# Side-chain edits in a minibinder against a Bacteroidota cupin

The surface this binder covers is a largely hydrophobic patch of helices and adjoining loops on a Cupin 2 conserved barrel domain protein from Bacteroidota. The binder, a 68-residue miniprotein, lies against it with three helices. Every structure and binding outcome described here is computed, and none has been measured.

Target sequence: MAKQNEQIQNKVTGEKITWLKTAANTNGAFLQFKMTLAPGGYLPVKHLHPNQQEQFTVKKGLFKVESGKQERFLKPGDSITIEKGKPHRFWNALPNEETELEVKFTPALNTEVFLEQFFGLSNDDKTKADGTPAFLQLMSMANTYEIYVAGPPLWLQKVMGVVLGGIGRLLGYKKYYKKYSSLS

Starting design: MARLSSKAYEAYQRVKREYPAIRKALEEAGIDPDEAAEELVAATVWFLGDEDEEFEEVLEILKEALGL

Structure prediction before any mutation:
């Protein structure tokens, strides 16, 4: 489980997360953490959160974010709010320096657990080269954490999560790995 | 089916048991269940493709369980 001031790191993407306020700290009202993006780093998959608002506040560096069809560059002090269900993707716009953000999800849901699982899979070499887990691994997780990819309609992704997630689970893919949420 | 692993055959049986309820839910939501089944297979092909060693097994499970 995520603990305040603990850090996790993704060796594939170079991302670091330091927990500031966990779901437990806020009784589920929000999740807040610092995120450090490696030089030239980016999130490889455009995604959406149908039941959460996500706010980025830039603390250092230059943050590029694509939200819907708009692209914005954000400097320290700037913020952007991604409304529920808006597809988004982001980058560190600096090729040679880190970018630091504060990220806030409202409500928290199980997003901190998802991030621990996602980073854990990458650190165990259980992802594609870009840090994306295998398709059946994603299907096993999507409905539980309420995080989906851009492209397919949401109703289809919910069906995929039930059917393909069920198949994935019987083939050994889990929605939760105990070893990743106790990372120490 | 003779080609499926024990776990894959279990997955097939589970999908076959659960799919009628999914069809009913789709119909109640105004979604054509036959189009949904085709979309599910197409999404599986698109996302799994030949880079996943489980592709053929998963695709076989879906087609057999969905009656395609």
């Amino acid at each position: 489980m995520a603990k305040q001031n603990e850090q996790i790191q993704n060796k594939v993407t170079g991302e670091k997360i330091t927990w500031l306020k966990t779901a437990a700290n806020t009784n589920g009202a929000f999740l807040q953490f610092k995120m450090t993006l490696a030089p030239g780093g980016y999130l490889p998959v455009k995604h959406l959160h149908p039941n959460q608002q996500e706010q980025f506040t830039v603390k250092k560096g230059l943050f590029k974010v694509e939200s819907g069809k708009q692209e914005r560059f954000l400097k320290p002090g700037d913020s952007i709010t991604i409304e529920k269900g808006k597809p988004h993707r982001f980058w560190n716009a600096l090729p040679n320096e880190e970018t630091e953000l504060e990220v806030k999800f409202t409500p928290a849901l199980n997003t901190e657990v998802f991030l621990e699982q996602f980073f854990g899979l990458s650190n165990d070499d259980k992802t594609k080269a870009d840090g994306t887990p295998a398709f059946l691994q994603l299907m096993s997780m999507a409905n539980t954490y309420e995080i989906y990819v851009a492209g397919p309609p949401l109703w289809l992704q919910k069906v995929m999560g039930v059917v393909l997630g069920g198949i994935g689970r019987l083939l050994g893919y889990k929605k939760y790995y105990k070893k990743y949420s106790s990372l120490s | 089916m003779a080609r499926l692993s024990s776990k894959a055959y279990e997955a097939y049986q589970r999908v076959k048991r659960e799919y009628p309820a999914i069809r009913k839910a789709l119909e109640e939501a105004g979604i054509d269940p036959d189009e949904a089944a085709e979309e599910l297979v197409a999404a599986t092909v698109w996302f799994l493709g030949d880079e996943d060693e489980e592709f053929e097994e998963v695709l076989e499970i879906l087609k057999e369980a969905l009656g395609l």

Each variant is made from, and compared with, the current lead, which is initially the starting design. All edits are in the binder.

## A8I

With A8I in helix 1, the design ranks far worse. A8 only grazes target L171, and the isoleucine variant cannot be placed reliably on the target. A bulky, β-branched side chain may not fit where a methyl group sat, but no dependable pose exists to confirm this.

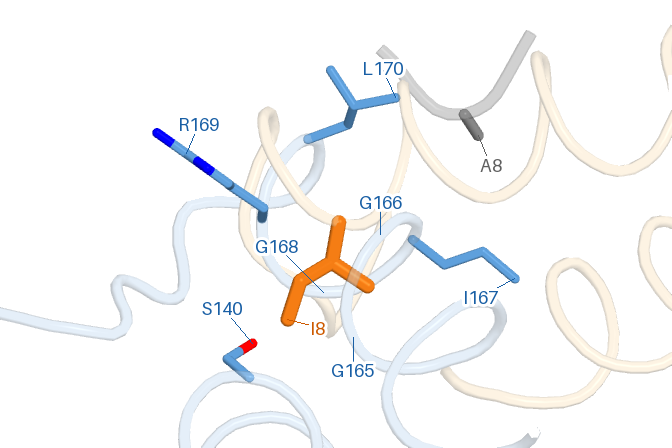
A8I is laid onto the earlier design's pose near target G166, I167 and L170, with the old side chain gray, the new one orange and target residues blue. These views use one predicted model apiece and draw its polar contacts as dashes; the text follows the consensus of the predictions, so the two can differ.

## R14F and A43M

The predicted effect of R14F in helix 1 together with A43M in helix 2 is positive, and this variant becomes the current lead. R14 rests against target L170, whereas F14 covers both L170 and G166. Glycine leaves a shallow spot on a helix surface, which a flat aromatic ring can cover well.

A43 meets only target M160, while the longer, flexible M43 also reaches P152 and L156. Elsewhere, binder I22 gains contact with target V159 and V162. Both edits plausibly bury more nonpolar surface, but because they arrive together, neither can be credited alone.

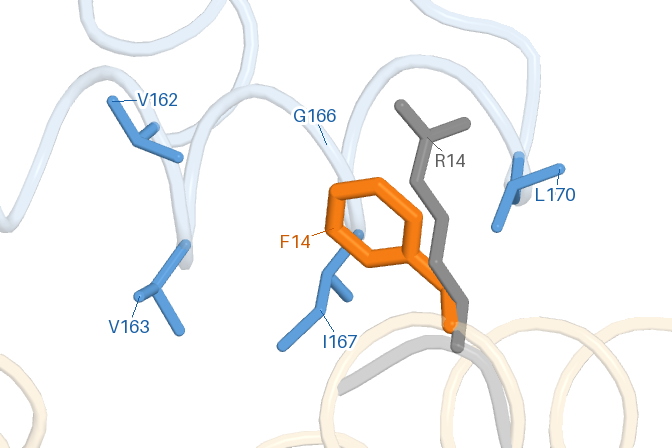
R14F is shown with target V162, V163, G166, I167 and L170.

## I31F

Predicted binding is essentially unchanged by I31F, in the loop after helix 1, and the edit is not kept. Isoleucine and phenylalanine both lie against target W155. The ring finds no additional partner, so it appears to offer little that the aliphatic side chain does not already supply.

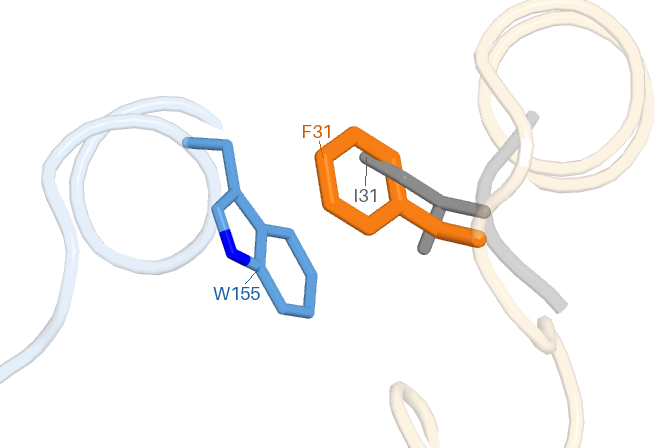
I31F is shown beside target W155.

## L40V

L40V, in helix 2, is predicted to weaken binding greatly. L40 sits at the center of the patch against target M160, V163 and L164, and with valine no convincing bound arrangement emerges. Valine is shorter and less favorable in a helix, so it probably cannot fill the same space.

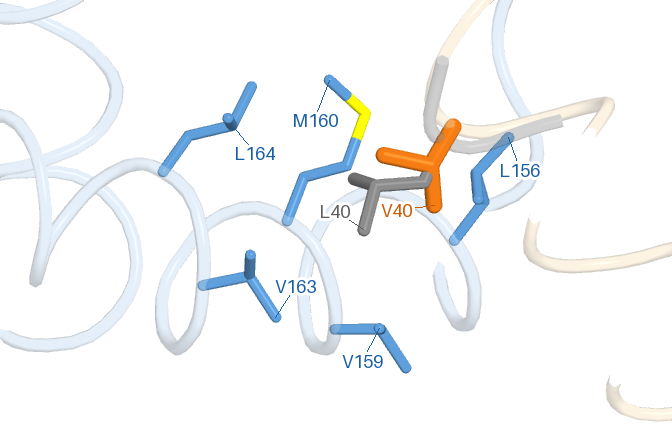
L40V is shown among target L156, V159, M160, V163 and L164.

## A36I and E39I

Combining A36I and E39I in helix 2 gives a variant that ranks far worse. In the current lead, A36 touches target W155 and E39 lies along target L156, but the variant's position on the target is uncertain. Isoleucine might crowd the tryptophan, or the added β-branching might strain the helix. The effects of the two edits cannot be separated.

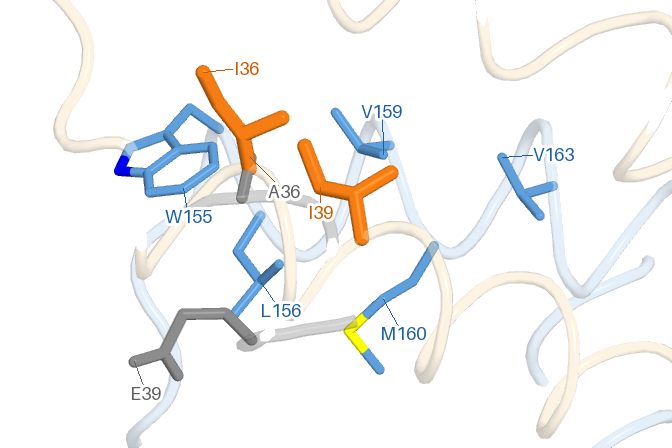
A36I and E39I are laid onto the earlier design's pose near target W155, L156 and M160.

## V58Y

In helix 3, V58Y is predicted to destabilize the complex severely. V58 lies just within reach of target L136, L164, I167 and L171, whereas the tyrosine settles against L171 alone.

Other contacts shift as well. Binder K7 gains a hydrogen bond to the backbone of target L170, F14 reaches target V163, and E51 forms a salt bridge with target K128. Against this, A11 loses target L170, M43 loses target L156, and E54 loses its hydrogen bond to target Y173. The large ring seems to displace the binder in a way the new contacts do not repay.

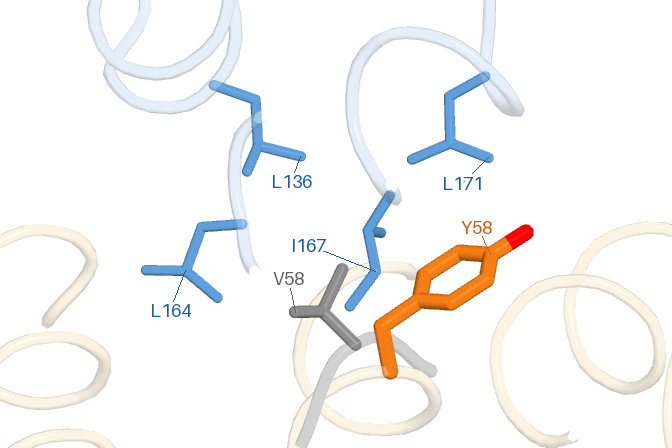
V58Y is shown with target L136, L164, I167 and L171.

## E51Y

E51Y, in the loop before helix 3, has a strongly negative predicted effect. E51 has no stable partner in the current lead, although it pairs with target K128 in the starting design. The tyrosine merely brushes target K128, A134 and F135, and binder A11 loses target L170. Removing a negative charge near the lysine may matter, but the contacts do not fully explain so large a drop.

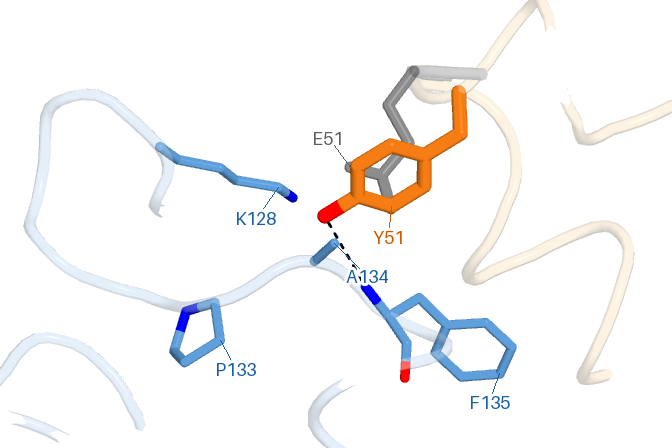
E51Y is shown near target K128, P133, A134 and F135.

## E10F

Predicted binding is sharply reduced by E10F in helix 1. E10 makes only glancing contact with target L170, and the variant has no well-defined placement. So marginal a contact does not account for the result. The glutamate may serve mainly as a soluble, helix-favoring residue at the edge of the interface.

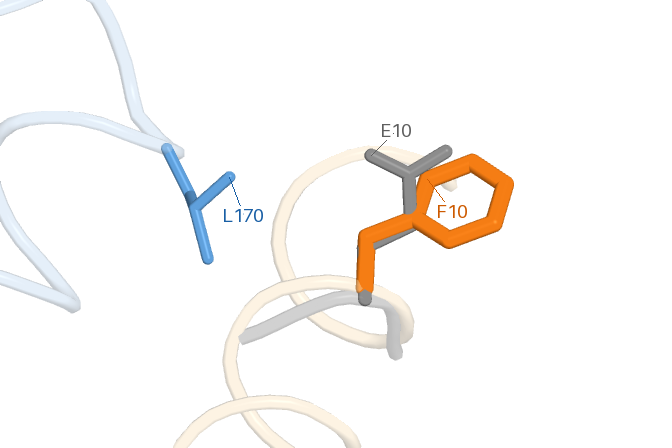
E10F is shown beside target L170.

## L40A

The helix 2 edit L40A ranks far worse than the current lead. Leucine engages target M160, V163 and L164, while alanine leaves the binder without a trustworthy pose. Alanine favors helices, so the simplest inference covering both this variant and L40V is that a shorter side chain leaves a central gap.

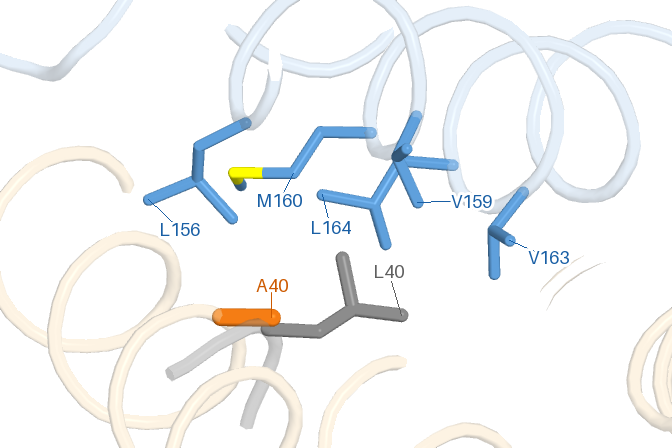
L40A is shown among target L156, V159, M160, V163 and L164.

## L62Y

For L62Y in helix 3, the predicted effect is strongly negative. L62 nestles against target L164 and I167, and no reliable complex is modelled with tyrosine. A rigid ring may be too large here, and burying its hydroxyl among aliphatic side chains would be costly.

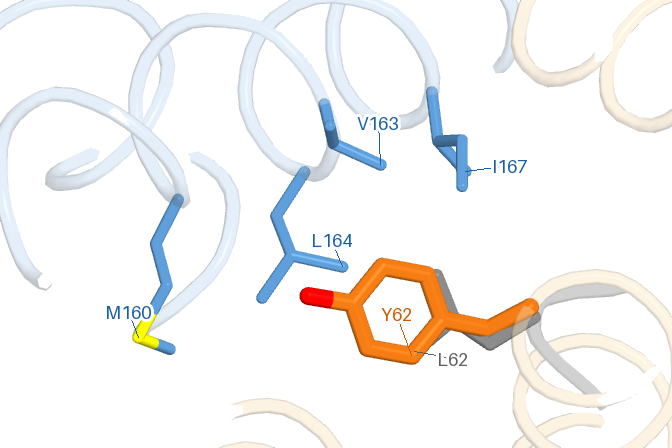
L62Y is shown with target M160, V163, L164 and I167.

## E54K

E54K, in helix 3, is predicted to strengthen binding, and it joins R14F and A43M in the current lead. E54 touches target Y173 and forms a hydrogen bond with it. Lysine gives up that bond but stays against Y173 and extends to target L136 and L171, probably using its long methylene chain as a nonpolar surface.

Binder E51 also regains its salt bridge with target K128, and V58 closes onto target I167. The gain may therefore reflect broader packing, a better local balance of charge, or both.

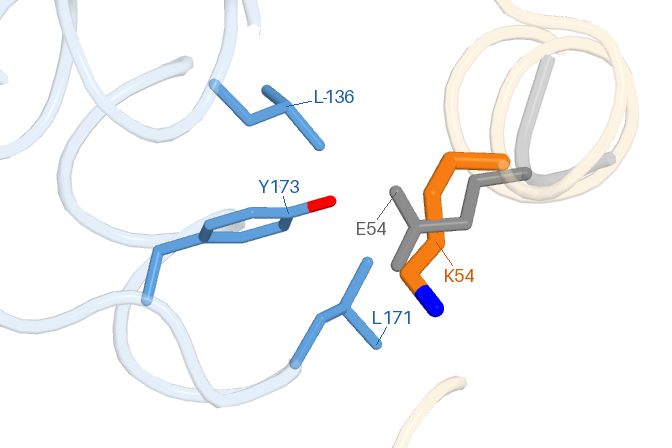
E54K is shown with target L136, L171 and Y173.

## I31W

The loop edit I31W is predicted to weaken binding substantially. Like isoleucine, the tryptophan contacts target W155, so the contacts offer no explanation. Since phenylalanine is tolerated in the earlier lead, aromaticity alone is unlikely to be the problem, and the larger indole may exceed what the loop accommodates.

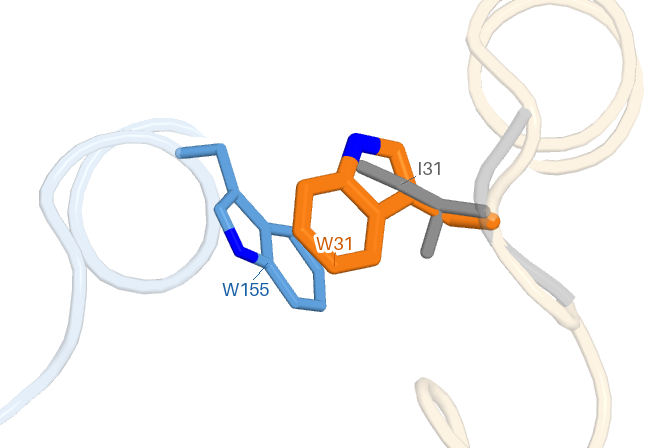
I31W is shown beside target W155.

## L40F

With L40F in helix 2, predicted binding is greatly reduced. Phenylalanine keeps target M160, V163 and L164 and adds L156 and V159, while binder T44 gains target L164. However, I22 loses target V162, M43 loses target L156, and V58 loses target I167.

These losses span all three binder helices, suggesting that the ring props the surfaces apart. Taken with valine and alanine, the result points to a site matched to leucine's size and shape, where extra local contact does not ensure a better overall fit.

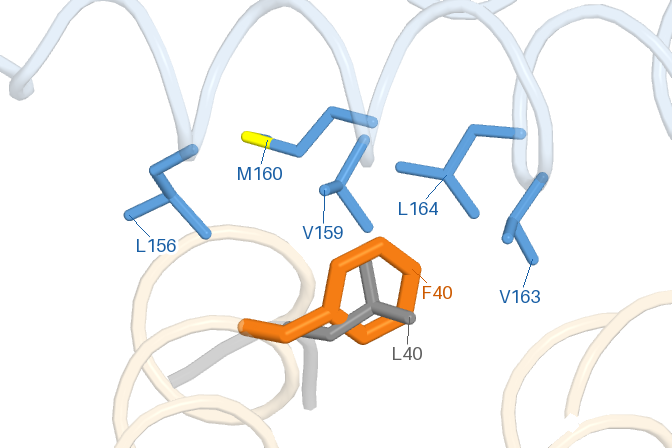
L40F is shown among target L156, V159, M160, V163 and L164.

## E57R

The variant carrying E57R in helix 3 ranks worse. E57 skims target L171, whereas arginine finds no lasting partner. Binder A11 also loses target L170, and I61 loses target I167. The charge reversal may disturb how the binder's helices sit, without the added packing seen at position 54.

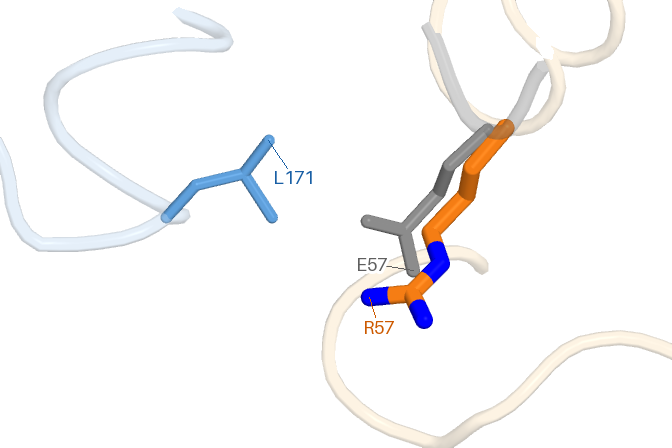
E57R is shown near target L171.

## V15L

V15L, in helix 1, has a negative predicted effect. Valine spans target V163 and I167, but leucine retains only V163. Farther away, I22 parts from target V159, L26 from target W155, and V58 from target I167. The longer side chain probably lifts helix 1 from a closely fitted surface.

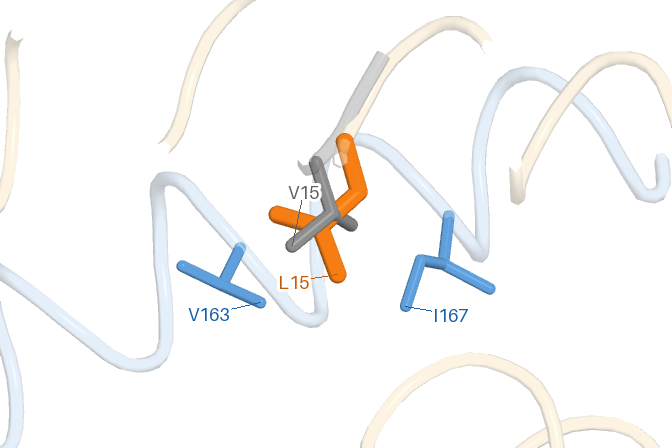
V15L is shown with target V163 and I167.

## L48M

Predicted binding is improved by L48M in helix 2, and the edit is carried into the current lead. Methionine lies against target F135 and L136, as leucine does, while binder V58 loses target I167. The contacts thus do not explain the gain. An unbranched, sulfur-containing chain may simply adapt better to the neighboring aromatic ring.

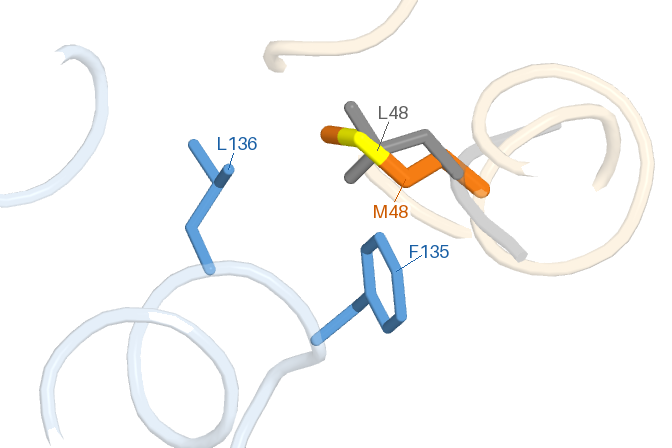
L48M is shown with target F135 and L136.

## A11E and V15A

Together, A11E and V15A in helix 1 are predicted to destabilize the complex severely, and neither is kept. A11 fits against target I167 and L170, and V15 against target V163 and I167, but the variant has no dependable binding mode. Glutamate would bring a charge onto nonpolar surface and alanine would remove packing, so either or both could be responsible.

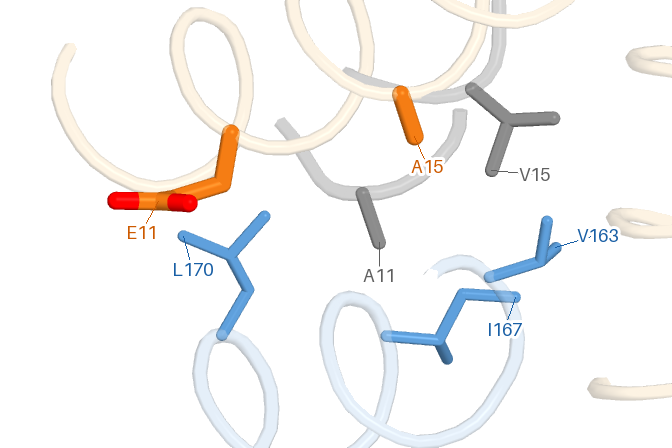
A11E and V15A are laid onto the earlier design's pose near target V163, I167 and L170.

## The design with R14F, A43M, L48M and E54K

The best design carries R14F, A43M, L48M and E54K. It ranks far better than the starting design, and its interface is predicted with confidence.

Final sequence: MARLSSKAYEAYQFVKREYPAIRKALEEAGIDPDEAAEELVAMTVWFMGDEDEKFEEVLEILKEALGL

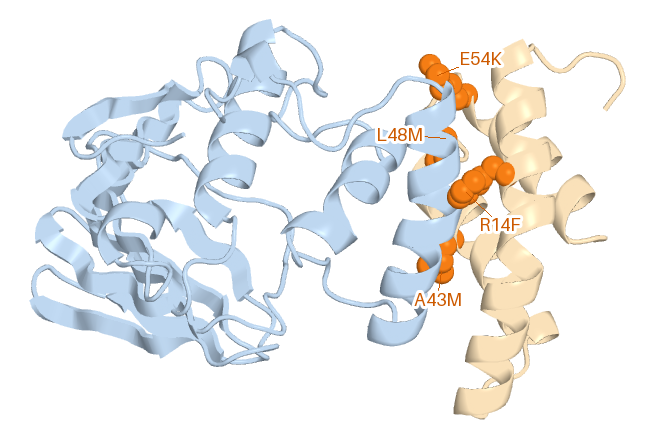
The whole final complex is shown with the target pale blue, the binder pale orange and the side chains that differ from the start as orange spheres.

## What the target wants from a binder

The predictions favor a closely fitted aliphatic center. Binder L40 lies over target V159, M160 and V163, while A11, V15, I61 and L62 gather around target I167. Leucine is preferred at position 40 to both smaller and larger replacements, valine to leucine at 15, and leucine to tyrosine at 62.

Around that center, the favored design has phenylalanine at 14 over target G166 and L170, together with methionine at 43 across target P152, L156 and M160. Methionine at 48 joins binder F47 against target F135. Lysine at 54 runs along target L171 and Y173, and glutamate at 51 pairs with target K128. Target W155 is met by binder L26, A36 and a moderately sized hydrophobic residue at 31, either isoleucine or phenylalanine.

The predictions disfavor extra bulk at positions 8 and 58, tryptophan at 31, aromatic replacements for E10 and E51, and arginine at 57. They also disfavor A36I paired with E39I, and A11E paired with V15A. Although this surface is hydrophobic, added nonpolar bulk is expected to help only where it fits without unseating the rest of the binder.